Design review of a minibinder against ChsH2 C-terminal OB-fold domain-containing protein

Target sequence: MPSELLKPELYSTTGTQALPGRPALLGGKCVCGYVFFPMQTYGCEQCGRDGDALKKQPLSGQGTLLATAVVHIHGDKERPAPFIIGKIALDDGPVVRTLVTDSPSDISPGQQMVTVMVPVGTTEGGQQLVDLRFTLTATPKG

Starting binder sequence: SLELMKKEAGIAYIKSLKEYYDNMPYPEEYKEMVHEEFDHYIKLIKKYGFDKVMKAFKLMMKNV

Predicted starting complex, target first:
């Protein structure tokens, strides 16, 4: 059975042409060149254009970790604690805040990170439900 | 006007969420990240109006 995305408006299991092996973030690009996340049409923060000037732009799942927060207690039942939120500067431009898989002791600001899909549950129809995480890039030497 | 009332209601709603998060036992780093997102969306509501921005706000809330 194919997987189903928890957040299909934000993420894709398919990568970009530049990085086909890593799930993409569903962003946008203004005709002026400004890149943003998530996709929206209400206005470019750089030039002010709206509507058709704002085009869908999948963003490659790679970036630099800027900061982390470890959340031990959370009120949202759909995201049980504990979890780690990372502030990540995507190589394509936008800064995003989303979940990180690695232990806090293994990560620090400045490290390169890539996207992965992880299982987070099962749909009512029995399909695996997946969601996007950032993780450290693997090194051959550990 | 109705549009101004909607903007004020939307801003008040996000401010109440900020206060809710401030009262939770969250680490300071997480509160900072949440405040950055909420402050950003308050600015967007002021600029573009409640209706245009709330879809994007709801999507962001799924991530934080």
């Amino acid at each position: 059975m194919p997987s189903e995305l928890l957040k299909p408006e934000l993420y894709s299991t398919t990568g970009t042409q530049a990085l086909p092996g890593r799930p993409a973030l569903l962003g946008g690009k203004c005709v002026c060149g400004y890149v943003f996340f998530p996709m929206q049409t209400y206005g470019c923060e750089q030039c002010g254009r709206d509507g058709d000037a704002l085009k869908k732009q999948p963003l490659s799942g790679q970036g630099t970790l800027l900061a982390t927060a470890v959340v031990h207690i959370h009120g949202d039942k759909e995201r049980p604690a504990p979890f780690i939120i990372g502030k990540i500067a995507l190589d394509d431009g936008p800064v995003v805040r989303t979940l990180v898989t690695d232990s806090p002791s293994d990560i620090s600001p400045g490290q390169q990170m890539v996207t992965v899909m992880v299982p987070v549950g099962t749909t009512e129809g029995g399909q695996q439900l997946v969601d996007l995480r950032f993780t450290l890039t693997a090194t051959p030497k550990g | 006007s109705l549009e101004l009332m909607k903007k004020e209601a939307g801003i008040a709603y996000i401010k109440s969420l900020k206060e809710y998060y401030d009262n939770m036992p969250y680490p300071e780093e997480y509160k900072e990240m949440v405040h950055e997102e909420f402050d950003h969306y308050i600015k967007l509501i002021k600029k573009y109006g409640f209706d245009k921005v709330m879809k994007a706000f709801k999507l962001m809330m799924k991530n934080v």

All structures and binding outcomes described here were predicted by computer, not measured.

1. The first round made M33->H and E36->D in helix 2 of the starting binder, the initial baseline. M33 lay across target strand residues A67, T68, A69, I85 and R97, while E36 formed salt bridges with target K87 and R97. The pair was predicted to be severely damaging and was dropped. No reliable bound arrangement emerged. A polar ring may have suited the largely nonpolar patch poorly, or the shorter acid may have fallen short of its partners.

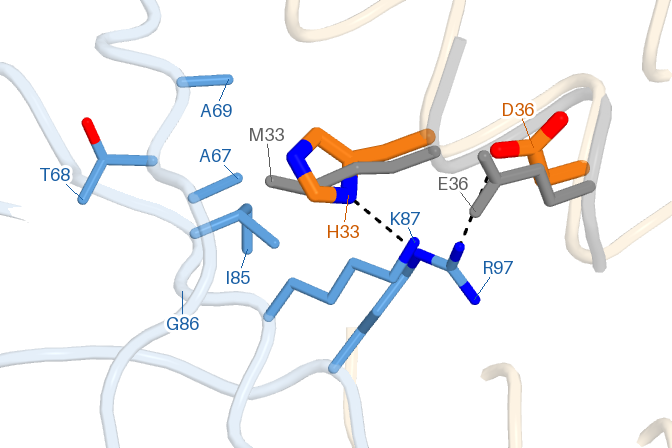
M33->H and E36->D near target A69, I85, K87 and R97, with old side chains gray, new ones orange and target residues blue. These views use one predicted model apiece and draw its polar contacts as dashes; the text goes by what most predictions agree on, which may be fewer bonds.

2. M33->K and E37->K replaced the same methionine and a helix 2 glutamate that leaned on target R97 and paired with its charge. This variant ranked far worse, leaving the baseline unchanged. It could not be placed on the target with confidence. Repulsion by target K87 and R97 was a plausible cause, though neither lysine was tested alone.

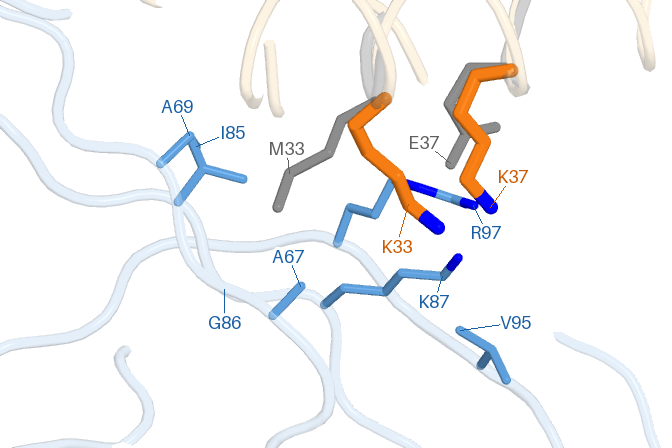
M33->K and E37->K, laid onto the earlier pose, beside target I85, K87 and R97.

3. P27->S changed a proline in the loop before helix 2 that only grazed target V70 and V71. The edit was predicted to be helpful and entered the baseline. Serine itself just brushed V70, but contacts shifted elsewhere. Binder K55 gained a salt bridge to target E9, and binder M61 a backbone hydrogen bond to target R79, while the loop loosened against target V71, I73 and H74. Removing proline's backbone constraint may have let the helices settle differently.

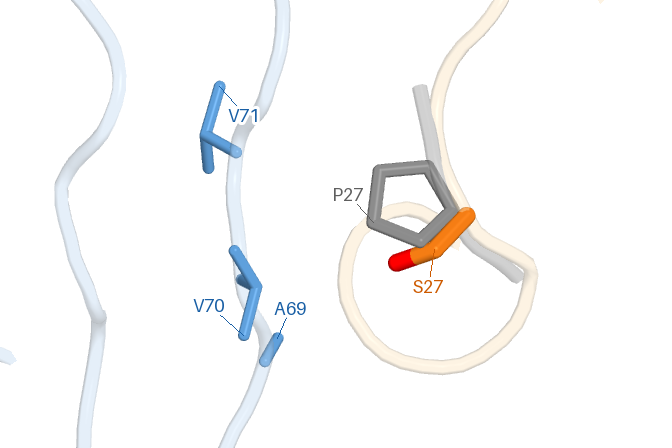
P27->S beside target A69, V70 and V71.

4. H40->Y enlarged a helix 2 residue that rested against target E45 and hydrogen-bonded to it. The edit was expected to reduce affinity and was not kept. Tyrosine preserved both interactions, but binder L44, V53 and Y26 lost touch with target E45, Y42 and H74, respectively. Accommodating the larger ring probably disturbed packing elsewhere.

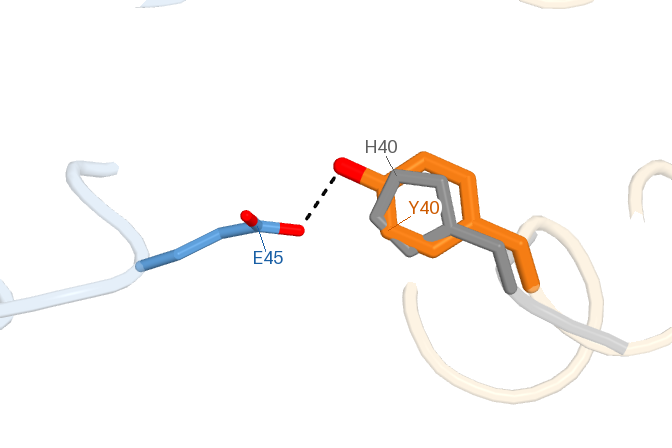
H40->Y beside target E45.

5. K62->E reversed a charge near the end of helix 3, where lysine touched target K7 and made backbone hydrogen bonds to K7 and R79. The variant ranked worse, so lysine stayed. Glutamate retained those contacts, and only the packing of binder Y26 against target H74 was lost. The contacts offered little explanation, although an acid may have been unwelcome near target E9.

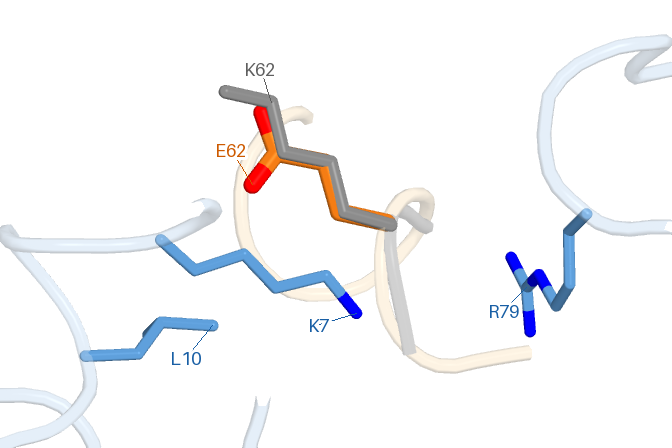
K62->E with target K7, L10 and R79.

6. K52->Y replaced a helix 3 lysine lying against target Y42. The edit was predicted to be very harmful and was discarded. The new tyrosine still met Y42, but binder Y48 and V53 no longer did, and the salt bridge to target E9 passed from binder K55 to K62. A rigid ring may have crowded a cluster that the flexible lysine had fitted.

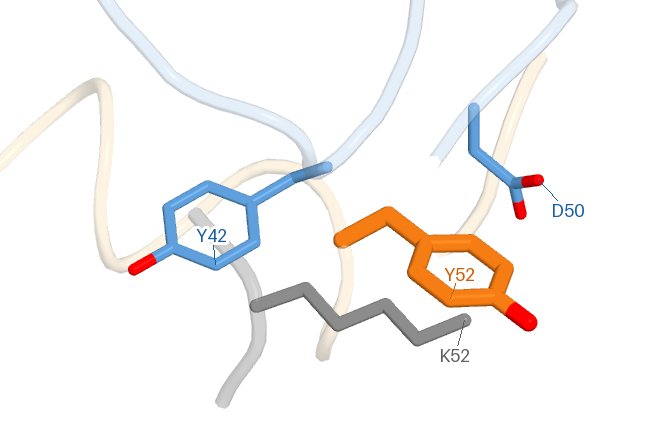
K52->Y with target Y42 and D50.

7. This round combined H40->I in helix 2 with V53->R in helix 3. The histidine had hydrogen-bonded to target E45, and the valine had touched target Y42. Together the edits ranked far worse than the baseline, and neither was retained. I40 made no lasting target contact, R53 only skimmed target Y42, G43 and G48, and binder L44 and Y48 came away from Y42. A long, charged side chain may have disrupted the nonpolar cluster around that ring, but its effect could not be separated from that of I40.

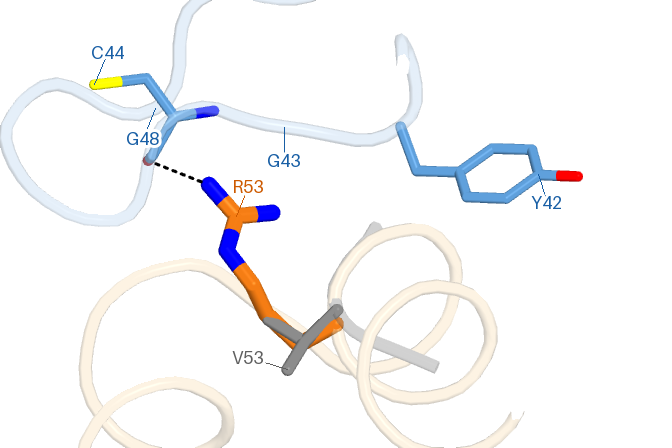
V53->R near target Y42, G43 and G48, with the old binder laid onto the new pose.

8. E29->L altered a residue early in helix 2 that sat against target A69. The change was predicted to be damaging, and glutamate remained. Leucine made only glancing contact with target T68 and A69, although binder Y26 regained contacts with target V71 and H74, and binder M60 reached target F37. The branched side chain perhaps added nonpolar surface without burying it.

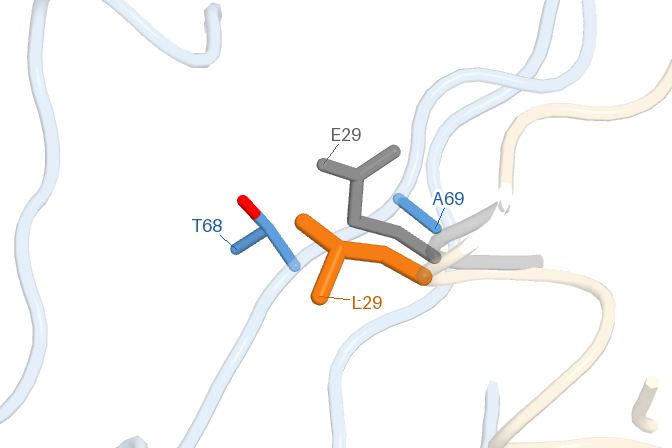
E29->L beside target T68 and A69.

9. M33->F and N63->L came together. M33 covered target A67 to A69, I85 to K87, and R97. In helix 3, N63 hydrogen-bonded to target K7 and Y11 and touched T98. The pair was expected to enhance affinity and became part of the baseline. F33 covered the same patch as methionine, while L63 nestled against target L10, F37 and T98, with a backbone hydrogen bond to T98. Binder L59 also reached target P38. Better nonpolar burial at either site, or both, could have explained the gain.

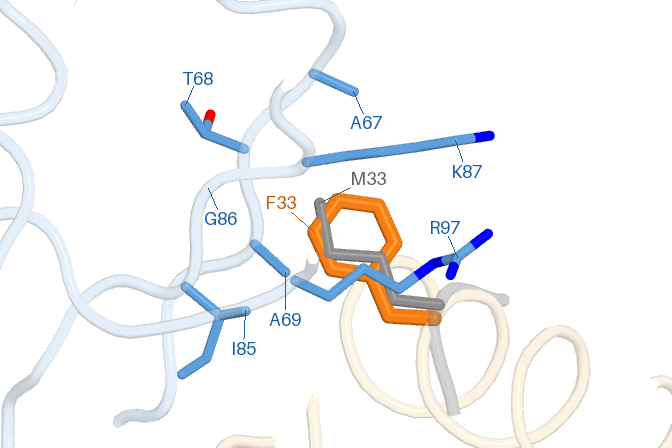
M33->F over target A67, A69, I85, K87 and R97.

10. F33->L and L63->V shrank the residues occupying the target's strand patch and its L10, F37 and T98 site. The result ranked worse, and the baseline kept F33 and L63. L33 reached only target I85 and K87. V63 lost target L10 and F37, touching K7 and T98 and making a backbone hydrogen bond to R79. Both smaller side chains appeared to underfill their sites, though their separate costs were unknown.

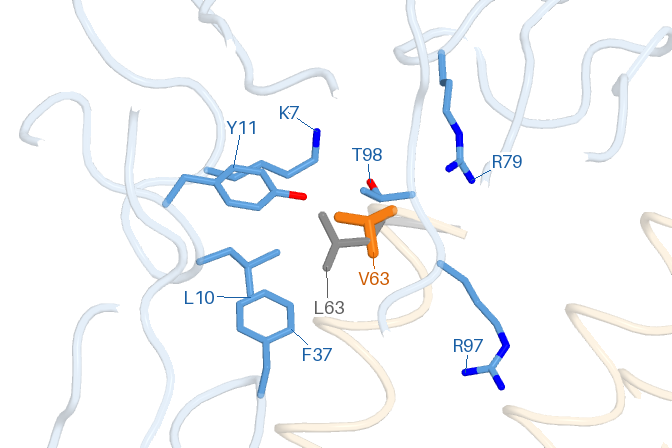
L63->V among target K7, L10, F37, R79 and T98.

11. S27->F replaced the loop serine, which by then hydrogen-bonded to the backbone of target V70. A large reduction in affinity was expected, and the edit was rejected. Phenylalanine lay against target V71, while binder Y26 lost that contact and binder E29 took over the bond to V70. The bulky ring probably competed with Y26 in a loop better served by a small residue.

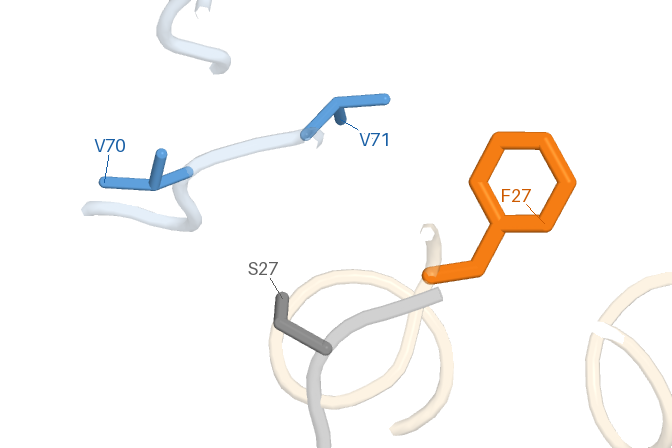
S27->F beside target V70 and V71.

12. M61->F changed a helix 3 residue in only faint contact with target R79. It was predicted to be highly damaging, so methionine stayed. The ring found no stable partner on the target. Binder V64 gained target I85, but binder Y30, F33 and E36 lost packing against target I85, G86 and R97, respectively. The harm seemed indirect, perhaps arising from altered packing between the binder's helices.

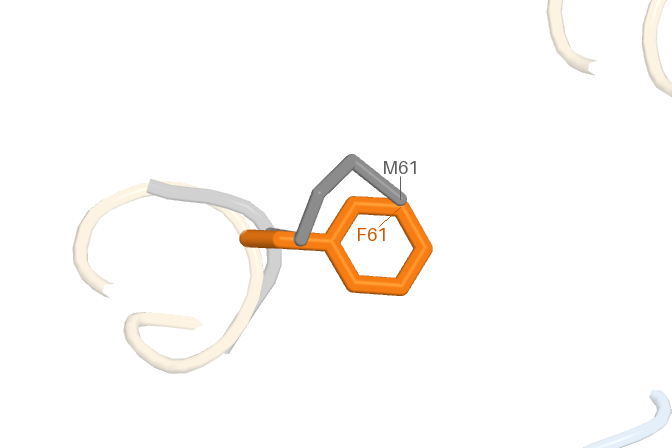
M61->F, with no target residue close enough to be drawn.

13. Y41->E and L59->Q made both sites more polar. Y41 in helix 2 lightly touched target P38 and Y42, and L59 in helix 3 rested on target E9, L10 and P38. The combination was predicted to be harmful and was set aside. E41 had no persistent target contact, Q59 only brushed the leucine's former partners and target M39, and binder K52 lost target Y42. Weaker nonpolar packing was a likely cause, with either edit possibly responsible.

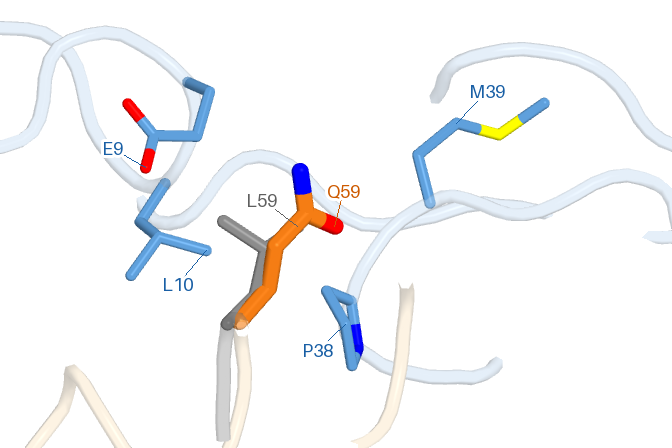
L59->Q near target E9, L10, P38 and M39.

14. G49->N added a side chain in the loop between helices 2 and 3, where glycine had made no regular contact with the target. The edit was predicted to be advantageous and joined the baseline. Asparagine also stayed clear of the target, and the only new contact was between binder K52 and target T41. A subtle change in the turn was possible, but the contacts did not establish a reason.

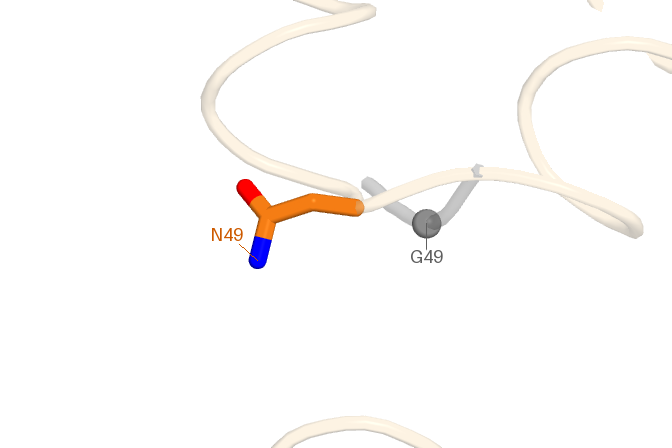
G49->N, with no target residue near enough to show.

15. F33->K and V53->P replaced the ring spanning the target's A69 and I85 patch and the valine against target Y42. The variant ranked far worse and was not carried forward. No trustworthy complex was obtained. Lysine would have brought positive charge close to target K87 and R97, and proline could have distorted helix 3, so either might have sufficed.

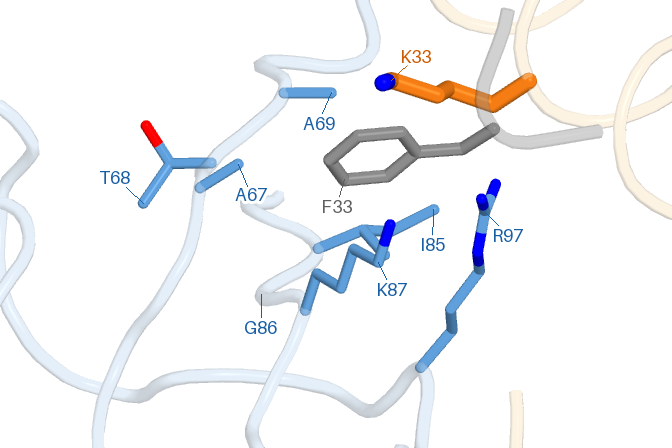
F33->K with target A69, I85, K87 and R97.

16. H40->N shortened the helix 2 residue that hydrogen-bonded to target E45. The edit was predicted to be tolerated, ranking about level with the baseline, which kept histidine. Asparagine made no sustained target contact. Since tyrosine had preserved the bond yet ranked worse, fit at this position seemed to matter more than the bond itself.

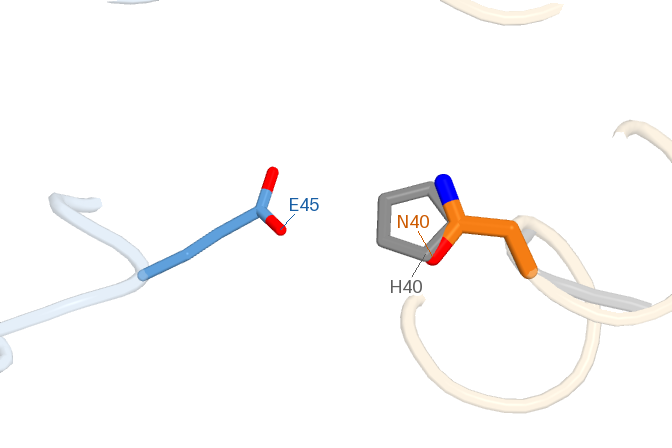
H40->N beside target E45.

The best design was the baseline set in round 14. It carried P27->S, M33->F, G49->N and N63->L, ranked far better than the start, and had a confidently predicted interface.

Final binder sequence: SLELMKKEAGIAYIKSLKEYYDNMPYSEEYKEFVHEEFDHYIKLIKKYNFDKVMKAFKLMMKLV

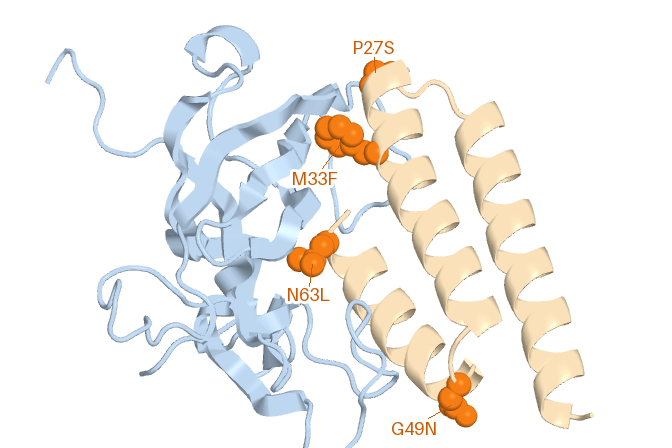
The final complex, with the target pale blue, the binder pale orange and side chains that differ from the start as orange spheres.

The predictions favored substantial nonpolar side chains at binder positions 33 and 63: phenylalanine across the target strands at A67 to A69 and I85 to K87, and leucine against target L10, F37 and T98, with binder L59 nearby. F33 and L63 were introduced together, so their support was joint. Binder E36 and E37 complemented the positive patch formed by target K87 and R97, while binder L44, Y48, K52, V53 and A56 surrounded target Y42. In the binder's loops, the predictions preferred a small serine at 27, leaving Y26 room against target V71, and asparagine over glycine at 49. Position 40 accepted histidine or asparagine.

The predictions disfavored binder variants with histidine or lysine at 33, smaller residues at 33 and 63, arginine or proline at 53, or more polar residues at 41 and 59, all tested only as paired edits. Among single edits, they argued against leucine at 29, an acid at 62, and bulky aromatic replacements at 27, 40, 52 and 61, each of those rings being accompanied by lost packing elsewhere in the interface.